Biochemist: How does a small helical binder satisfy a site where aromatic rings lie among charges of both signs? The target is N-alpha-acetyltransferase 30 from Giardia, possibly just one domain of it, and the binder has 70 residues.

Target sequence: MSVIEEHEGIVYRYYRDEADLRTVQNLFARELSEPYQIWTYRYFVEPWPTLTIFAESNEEIVGCCMANIETRSKSAKLDGVAKNPGVSHTDAASTYKRGYIGMISVIDAYKRRRIGQRLYMLVLKEMRNFGVTVISLETESDNIGALLFYESLGFRKMRLFSNYYMNGKNAYRMMKWLAPNID

Starting binder: DDDRDEARKLFRQFMQLTSSNGNTPEAKEKAKRLYERLVQVVKSSSDEDSEYLQQIKRAMERLYEELLAQ

Computed backbone of the complex, before any changes:
Amino acid sequence: MSVIEEHEGIVYRYYRDEADLRTVQNLFARELSEPYQIWTYRYFVEPWPTLTIFAESNEEIVGCCMANIETRSKSAKLDGVAKNPGVSHTDAASTYKRGYIGMISVIDAYKRRRIGQRLYMLVLKEMRNFGVTVISLETESDNIGALLFYESLGFRKMRLFSNYYMNGKNAYRMMKWLAPNID
Amino acid sequence: DDDRDEARKLFRQFMQLTSSNGNTPEAKEKAKRLYERLVQVVKSSSDEDSEYLQQIKRAMERLYEELLAQ
């Protein structure tokens, strides 16, 4: 069964099947300013289904977090020549896993109840289980509410990208490093 | 890293372009330019980034096909 927990009348659960994506698409098309095409949601869900978590009230989705994981090199000094050429036995020592949060969204009627924070914490737990050591995201550089939210979760602004969005707005890359045995 | 960042920017813009009134000729032309730019990023990228960039390219192809079908 997909239920993770219930907290203050909100049920938190994993993605189950395609019907969830259709429901989210229809709900967010009505409630949000930028509803995505179904293939965007599939991009996040299909490789990492346990990193898509929904919040439900009265059996209706009221929020979600969608994320994925990528493997990255620890060093730019690996410029095409590995320390052990022809043998990849130490590749895990030369790479790390980065979590990427594609979206955290809660419909307006349910905001200010810390649902977004709880969705994040549940996805973070799953990311740790996959061995993620750092999490990144982008958000509009002038979205003060989002910036304060992610900063309260321990994210820091790391980079500014000009004209990142179709409307010409800039984005901050925000990142949080996860240390072993903490958080 | 610059290649991953460029690909993610192109993908984010592509997602936004296709999420609203993306079925106009102007939107389809812009989507084509974004996709062509991504193809160039993939061609010029290192092997280290190849799997990640190919996943983004496949995702943009799906979105592009959906846009053209409208």

Structural biologist: It has to cover the rings while finding partners for the charges. The structures and binding effects we discuss are all computed, not measured. At the start, binder helix 1 pairs Asp5 with target Arg159 and Arg173, and Arg8 with target Glu70 and Glu138, then runs past target Tyr164, Tyr165 and Met166. Helix 3 covers target Trp39 and Tyr43.

Biochemist: What happens with Lys9 to Glu, Gln13 to Leu and Gln16 to Met, all in binder helix 1?

Structural biologist: The design ranks far lower than the start, which remains the running best. Originally, Lys9 rests against target Tyr164, and the glutamines hydrogen-bond to the target backbone at Asn163, Tyr164 and Met166. The variant cannot be placed reliably. Leucine and methionine lack the amides that make those bonds, a plausible cost, but the charge reversal may also contribute.

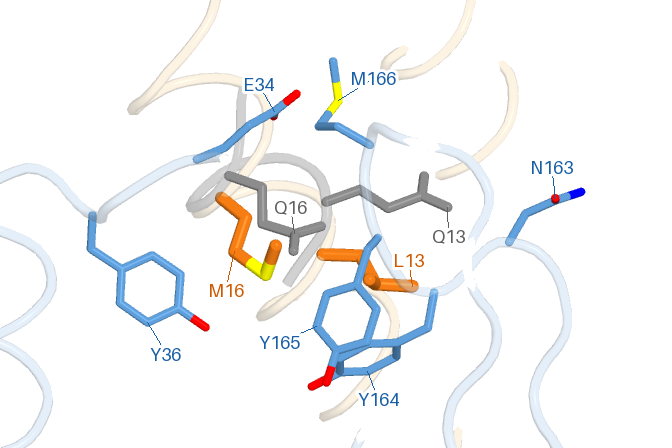
Binder Gln13 to Leu and Gln16 to Met near target Tyr164, Tyr165 and Met166, with old side chains gray, new ones orange and target residues blue. Each close-up shows one of several predicted models, with close polar atoms joined by dashes; the text follows the consensus of the predictions, so the two can differ.

Biochemist: And Asp1 to Met, at the binder's N-terminus?

Structural biologist: That is expected to help, and it becomes the running best. The aspartate only grazes target Arg72, whereas methionine lies against target Phe161. Binder Asp2 also switches its salt bridge from target Arg159 to Arg72. A flexible, nonpolar chain covering an aromatic ring is a likely source of the gain.

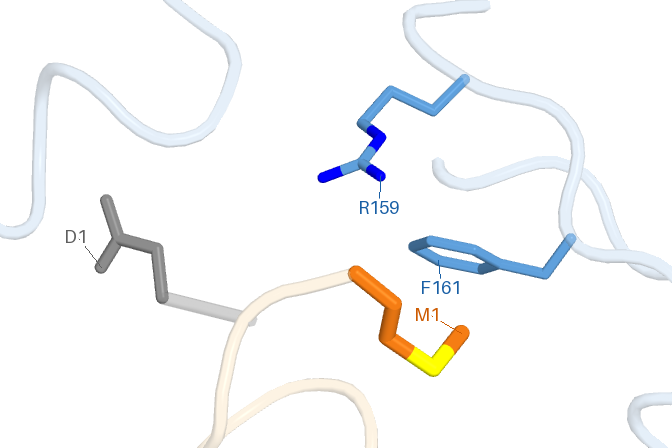
Binder Asp1 to Met near target Arg159 and Phe161, with the old binder laid onto the new pose.

Biochemist: What about Ser19 to Val, in the loop after helix 1?

Structural biologist: It is predicted to weaken binding greatly, so serine stays. Both residues touch target Tyr36, but the backbone of binder Thr18 loses its hydrogen bond to target Gln37, and binder Asp5 ends up near the similarly charged target Glu138. Perhaps branched valine distorts the loop and shifts the binder.

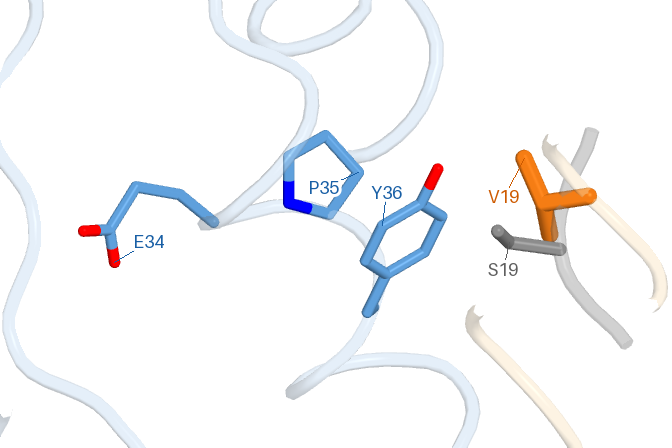
Binder Ser19 to Val beside target Glu34, Pro35 and Tyr36.

Biochemist: How do Asp2 to Asn, near the N-terminus, and Tyr52 to Phe, in helix 3, fare?

Structural biologist: They come out ahead in the prediction, and both carry forward. Phe52 keeps the tyrosine's contact with target Glu70 and adds Arg72, while position 2 gives up its salt bridge to that arginine. Binder Leu67 now reaches target Trp39. The extra packing may outweigh polar bonds lost by binder Arg4 and Arg8, though neither substitution can be credited alone.

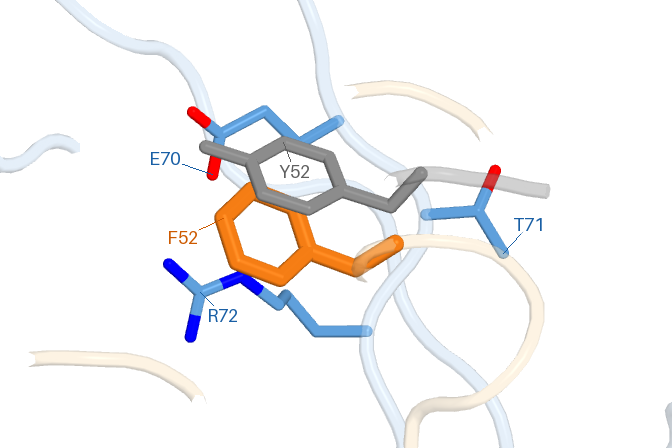
Binder Tyr52 to Phe beside target Glu70, Thr71 and Arg72.

Biochemist: Suppose we take Asp5 to Ser and Gln16 to Leu in helix 1, with Leu67 to Thr in helix 3?

Structural biologist: That design is far inferior by the score and is dropped. Its placement is too uncertain to describe new contacts. Serine cannot reproduce Asp5's salt bridges to target Arg159 and Arg173, leucine's side chain cannot hydrogen-bond to target Met166, and threonine offers target Trp39 less nonpolar surface. Any of these could matter.

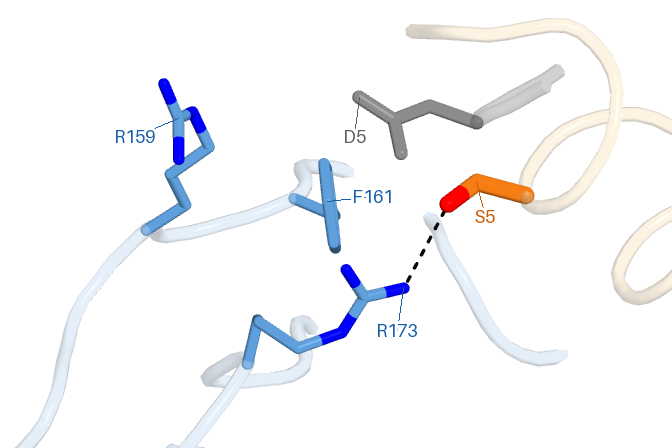
Binder Asp5 to Ser near target Arg159, Phe161 and Arg173.

Biochemist: What does Ala59 to Gly do in helix 3?

Structural biologist: It ranks higher and joins the running best. Alanine's methyl group sits against target Tyr43, which glycine hardly reaches, and binder Gln55 gains a hydrogen bond to the backbone of target Ile69. Glycine usually destabilizes a helix, but removing the methyl may let this one settle more favorably against the target.

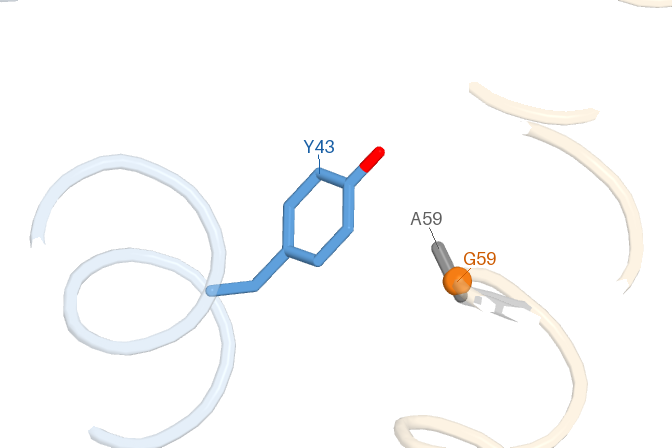
Binder Ala59 to Gly beside target Tyr43.

Biochemist: Further along that helix, what about Arg62 to Lys with Leu67 to Tyr?

Structural biologist: The prediction is about level, and neither is kept. Arg62's salt bridge to target Glu46 disappears, with lysine finding no lasting partner, and binder Gln55 loses its bond to target Ile69. Tyrosine meets target Trp39 as leucine does. The contacts do not explain why these losses cost so little.

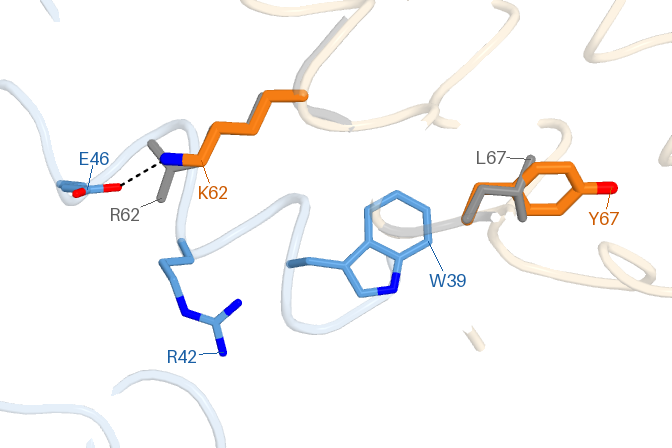
Binder Arg62 to Lys and Leu67 to Tyr near target Trp39, Arg42 and Glu46.

Biochemist: And Gln55 to Met, also in helix 3?

Structural biologist: It is expected to hurt badly, so glutamine remains. Methionine's side chain cannot make the bond to target Ile69, although its backbone bonds to target Tyr43. Binder Asp49 also loses a hydrogen bond to target Ser73, while other polar contacts form. Since the previous design loses the Ile69 bond without penalty, the wider rearrangement may be responsible.

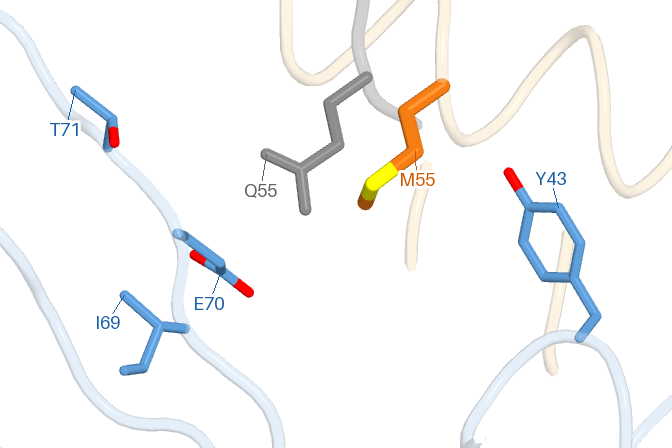
Binder Gln55 to Met near target Tyr43, Ile69 and Glu70.

Biochemist: What comes of Asp5 to Glu and Arg8 to Lys in helix 1, plus Leu63 to Ala in helix 3?

Structural biologist: The design falls far behind in the prediction and is set aside, with no dependable bound arrangement. In the running best, Asp5 bridges target Arg159 and Arg173, Arg8 pairs with target Glu70, and Leu63 covers target Trp39 and Tyr43. Every charge is preserved, so altered reach, hydrogen-bond geometry or lost nonpolar bulk could be the cause.

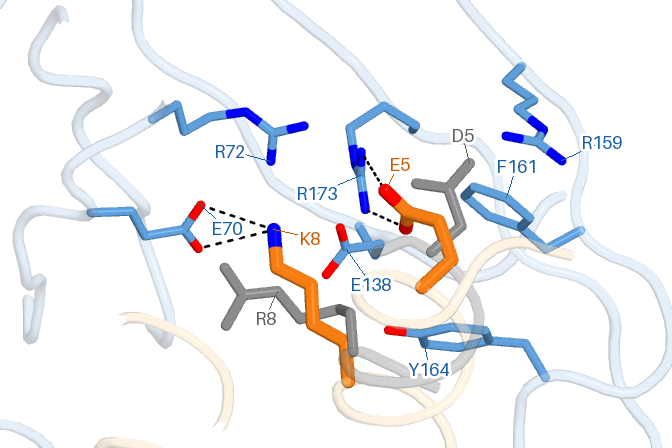
Binder Asp5 to Glu and Arg8 to Lys near target Glu70, Glu138, Arg159 and Arg173.

Biochemist: How about Ser20 to Val in the loop, Arg37 to Gln in helix 2 and Leu63 to Met in helix 3?

Structural biologist: Together they are predicted to strengthen binding, and this becomes the running best. Val20 retains the backbone hydrogen bond with target Pro35 and now also nestles against that proline. Met63 keeps target Trp39 and exchanges Tyr43 for Thr40. Binder position 37 has no persistent target contact either way. Better nonpolar fit may offset polar bonds lost by binder Lys9 and Arg12, but the individual contributions are unresolved.

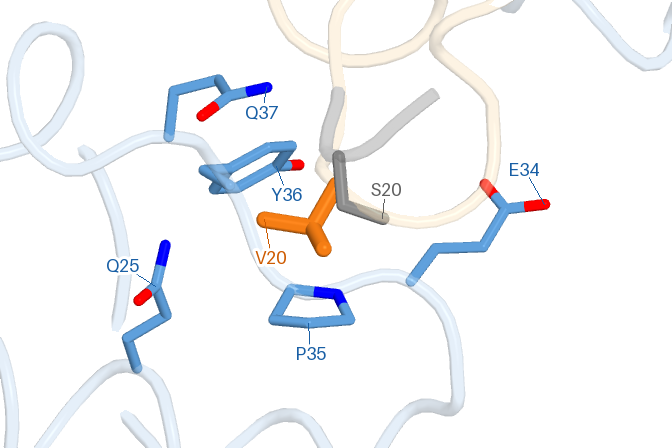
Binder Ser20 to Val near target Pro35, Tyr36 and Gln37.

Biochemist: Back in helix 1, what about Lys9 to Met with Leu17 to Ala?

Structural biologist: They rank about the same and are not adopted. Met9 keeps the contact with target Tyr164 and adds a backbone hydrogen bond to it, while Ala17, like leucine, touches target Met166.

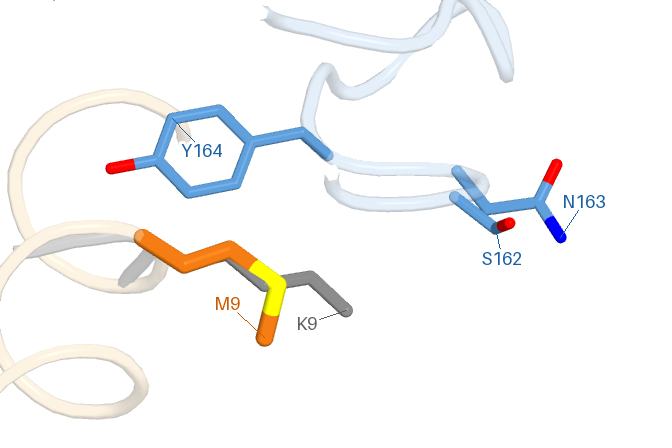
Binder Lys9 to Met near target Ser162, Asn163 and Tyr164.

Biochemist: And Lys9 to Met alone?

Structural biologist: Again the prediction hardly moves, and lysine stays. Either side chain lies against target Tyr164, suggesting that the ring uses lysine's hydrocarbon stretch more than its charge.

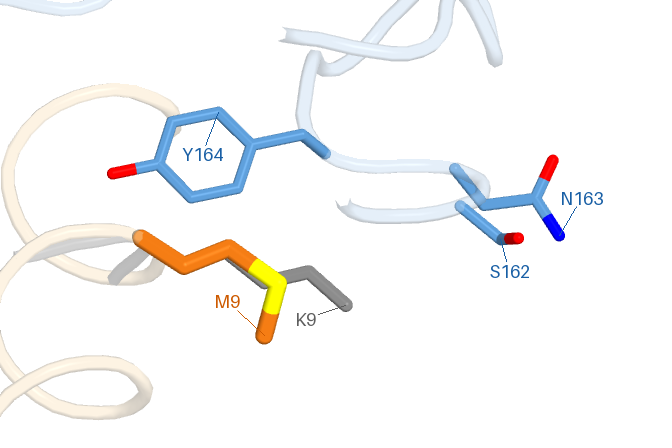
Binder Lys9 to Met beside target Asn163 and Tyr164.

Biochemist: What about Lys9 to Asn?

Structural biologist: That ranks far lower and is discarded. Asparagine scarcely reaches target Tyr164. Binder Arg12 gains a hydrogen bond to that tyrosine, but binder Gln13 loses its own, along with its contact with target Tyr165. A short, polar side chain apparently cannot supply the support that lysine or methionine gives this patch.

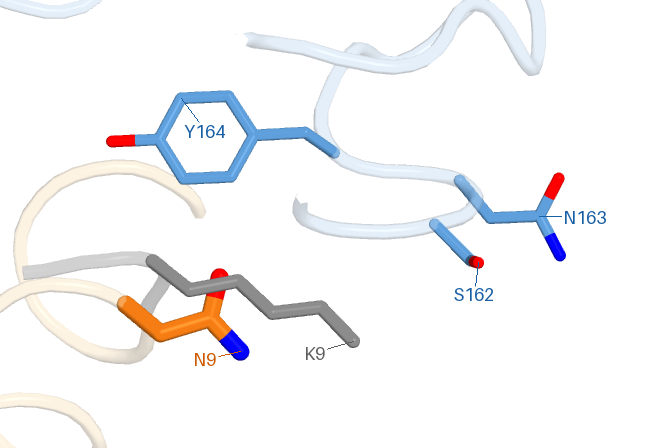
Binder Lys9 to Asn near target Ser162, Asn163 and Tyr164.

Biochemist: And Lys9 to Met combined with Leu67 to Tyr?

Structural biologist: It is roughly a tie by the score, leaving the running best unchanged. Target Tyr164 and Trp39 both stay covered, which may be why, although binder Val20 loses its backbone bond with target Pro35.

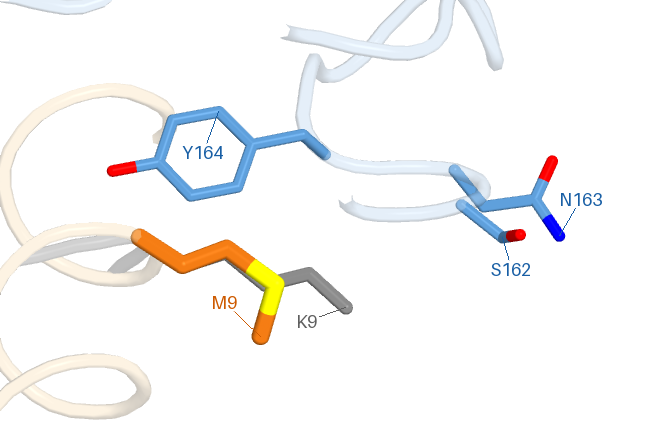
Binder Lys9 to Met with target Ser162, Asn163 and Tyr164.

Biochemist: What do Arg12 to Asn and Gln16 to Thr do in helix 1?

Structural biologist: They leave predicted binding much as it is, and neither is retained. Arg12 hydrogen-bonds to target Tyr100 and the Gly102 backbone, whereas asparagine bonds to target Glu138 and Tyr164. Threonine gives up Gln16's hold on target Met166, and binder Met15 leaves target Phe44. The new bonds may compensate for these losses.

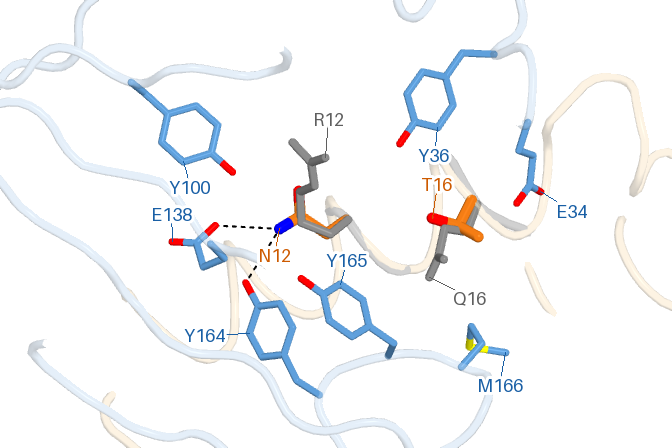
Binder Arg12 to Asn and Gln16 to Thr near target Tyr100, Glu138, Tyr164 and Met166.

Biochemist: How does Asn21 to Arg fare, in the loop after helix 1?

Structural biologist: It ranks about level, so asparagine stays. Asparagine only brushes target Glu34 and Pro35, and arginine only brushes target Ser33, so the position seems peripheral.

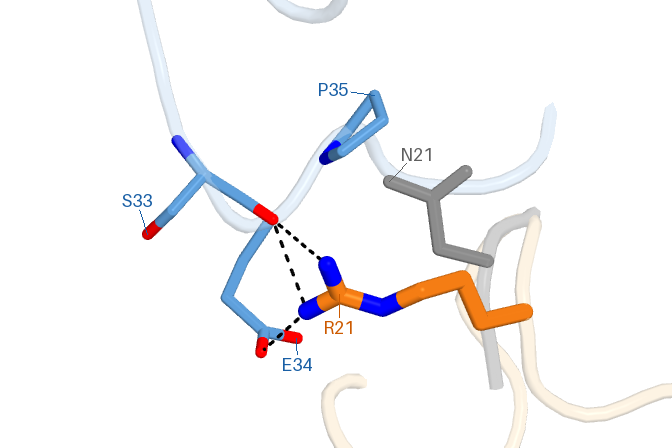
Binder Asn21 to Arg near target Ser33, Glu34 and Pro35.

Biochemist: And Leu17 to Ala by itself, in helix 1?

Structural biologist: Little change is expected, and leucine is kept. Contact with target Met166 fades and binder Gln13 leaves target Tyr165, while binder Arg12 gains a salt bridge to target Glu138. Either leucine's bulk adds little or these shifts cancel.

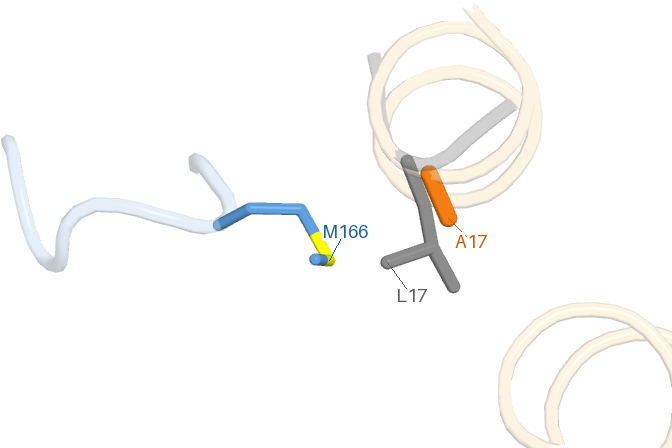
Binder Leu17 to Ala beside target Met166.

Biochemist: Which design is best overall?

Structural biologist: The one carrying Asp1 to Met, Asp2 to Asn, Ser20 to Val, Arg37 to Gln, Tyr52 to Phe, Ala59 to Gly and Leu63 to Met. It ranks far higher than the start, and its interface is predicted with confidence.

Final binder: MNDRDEARKLFRQFMQLTSVNGNTPEAKEKAKRLYEQLVQVVKSSSDEDSEFLQQIKRGMERMYEELLAQ

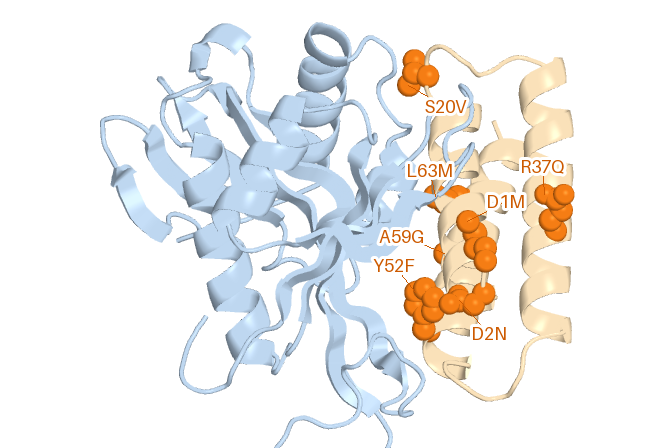
The whole final complex, with the target pale blue, the binder pale orange and side chains that differ from the start as orange spheres.

Biochemist: So what does this target want from a binder?

Structural biologist: Along helix 1, the predictions favor keeping Asp5 against target Arg159 and Arg173, Arg8 against target Glu70, and Gln13 bonded to the backbone of target Tyr164, though these are only ever changed alongside other positions. Binder position 9 suits a long chain, lysine or methionine, over that tyrosine. In helix 3, the preference is for glutamine at 55 and glycine at 59.

They also favor nonpolar cover: binder Met1 on target Phe161 and, on evidence from combined substitutions, Val20 on target Pro35, Phe52 across target Glu70 and Arg72, and Met63 on target Trp39. Binder positions 17, 21 and 67 tolerate some change. The predictions argue against asparagine at 9, valine at 19 and methionine at 55, and against assuming that preserving charge is enough to preserve the interface.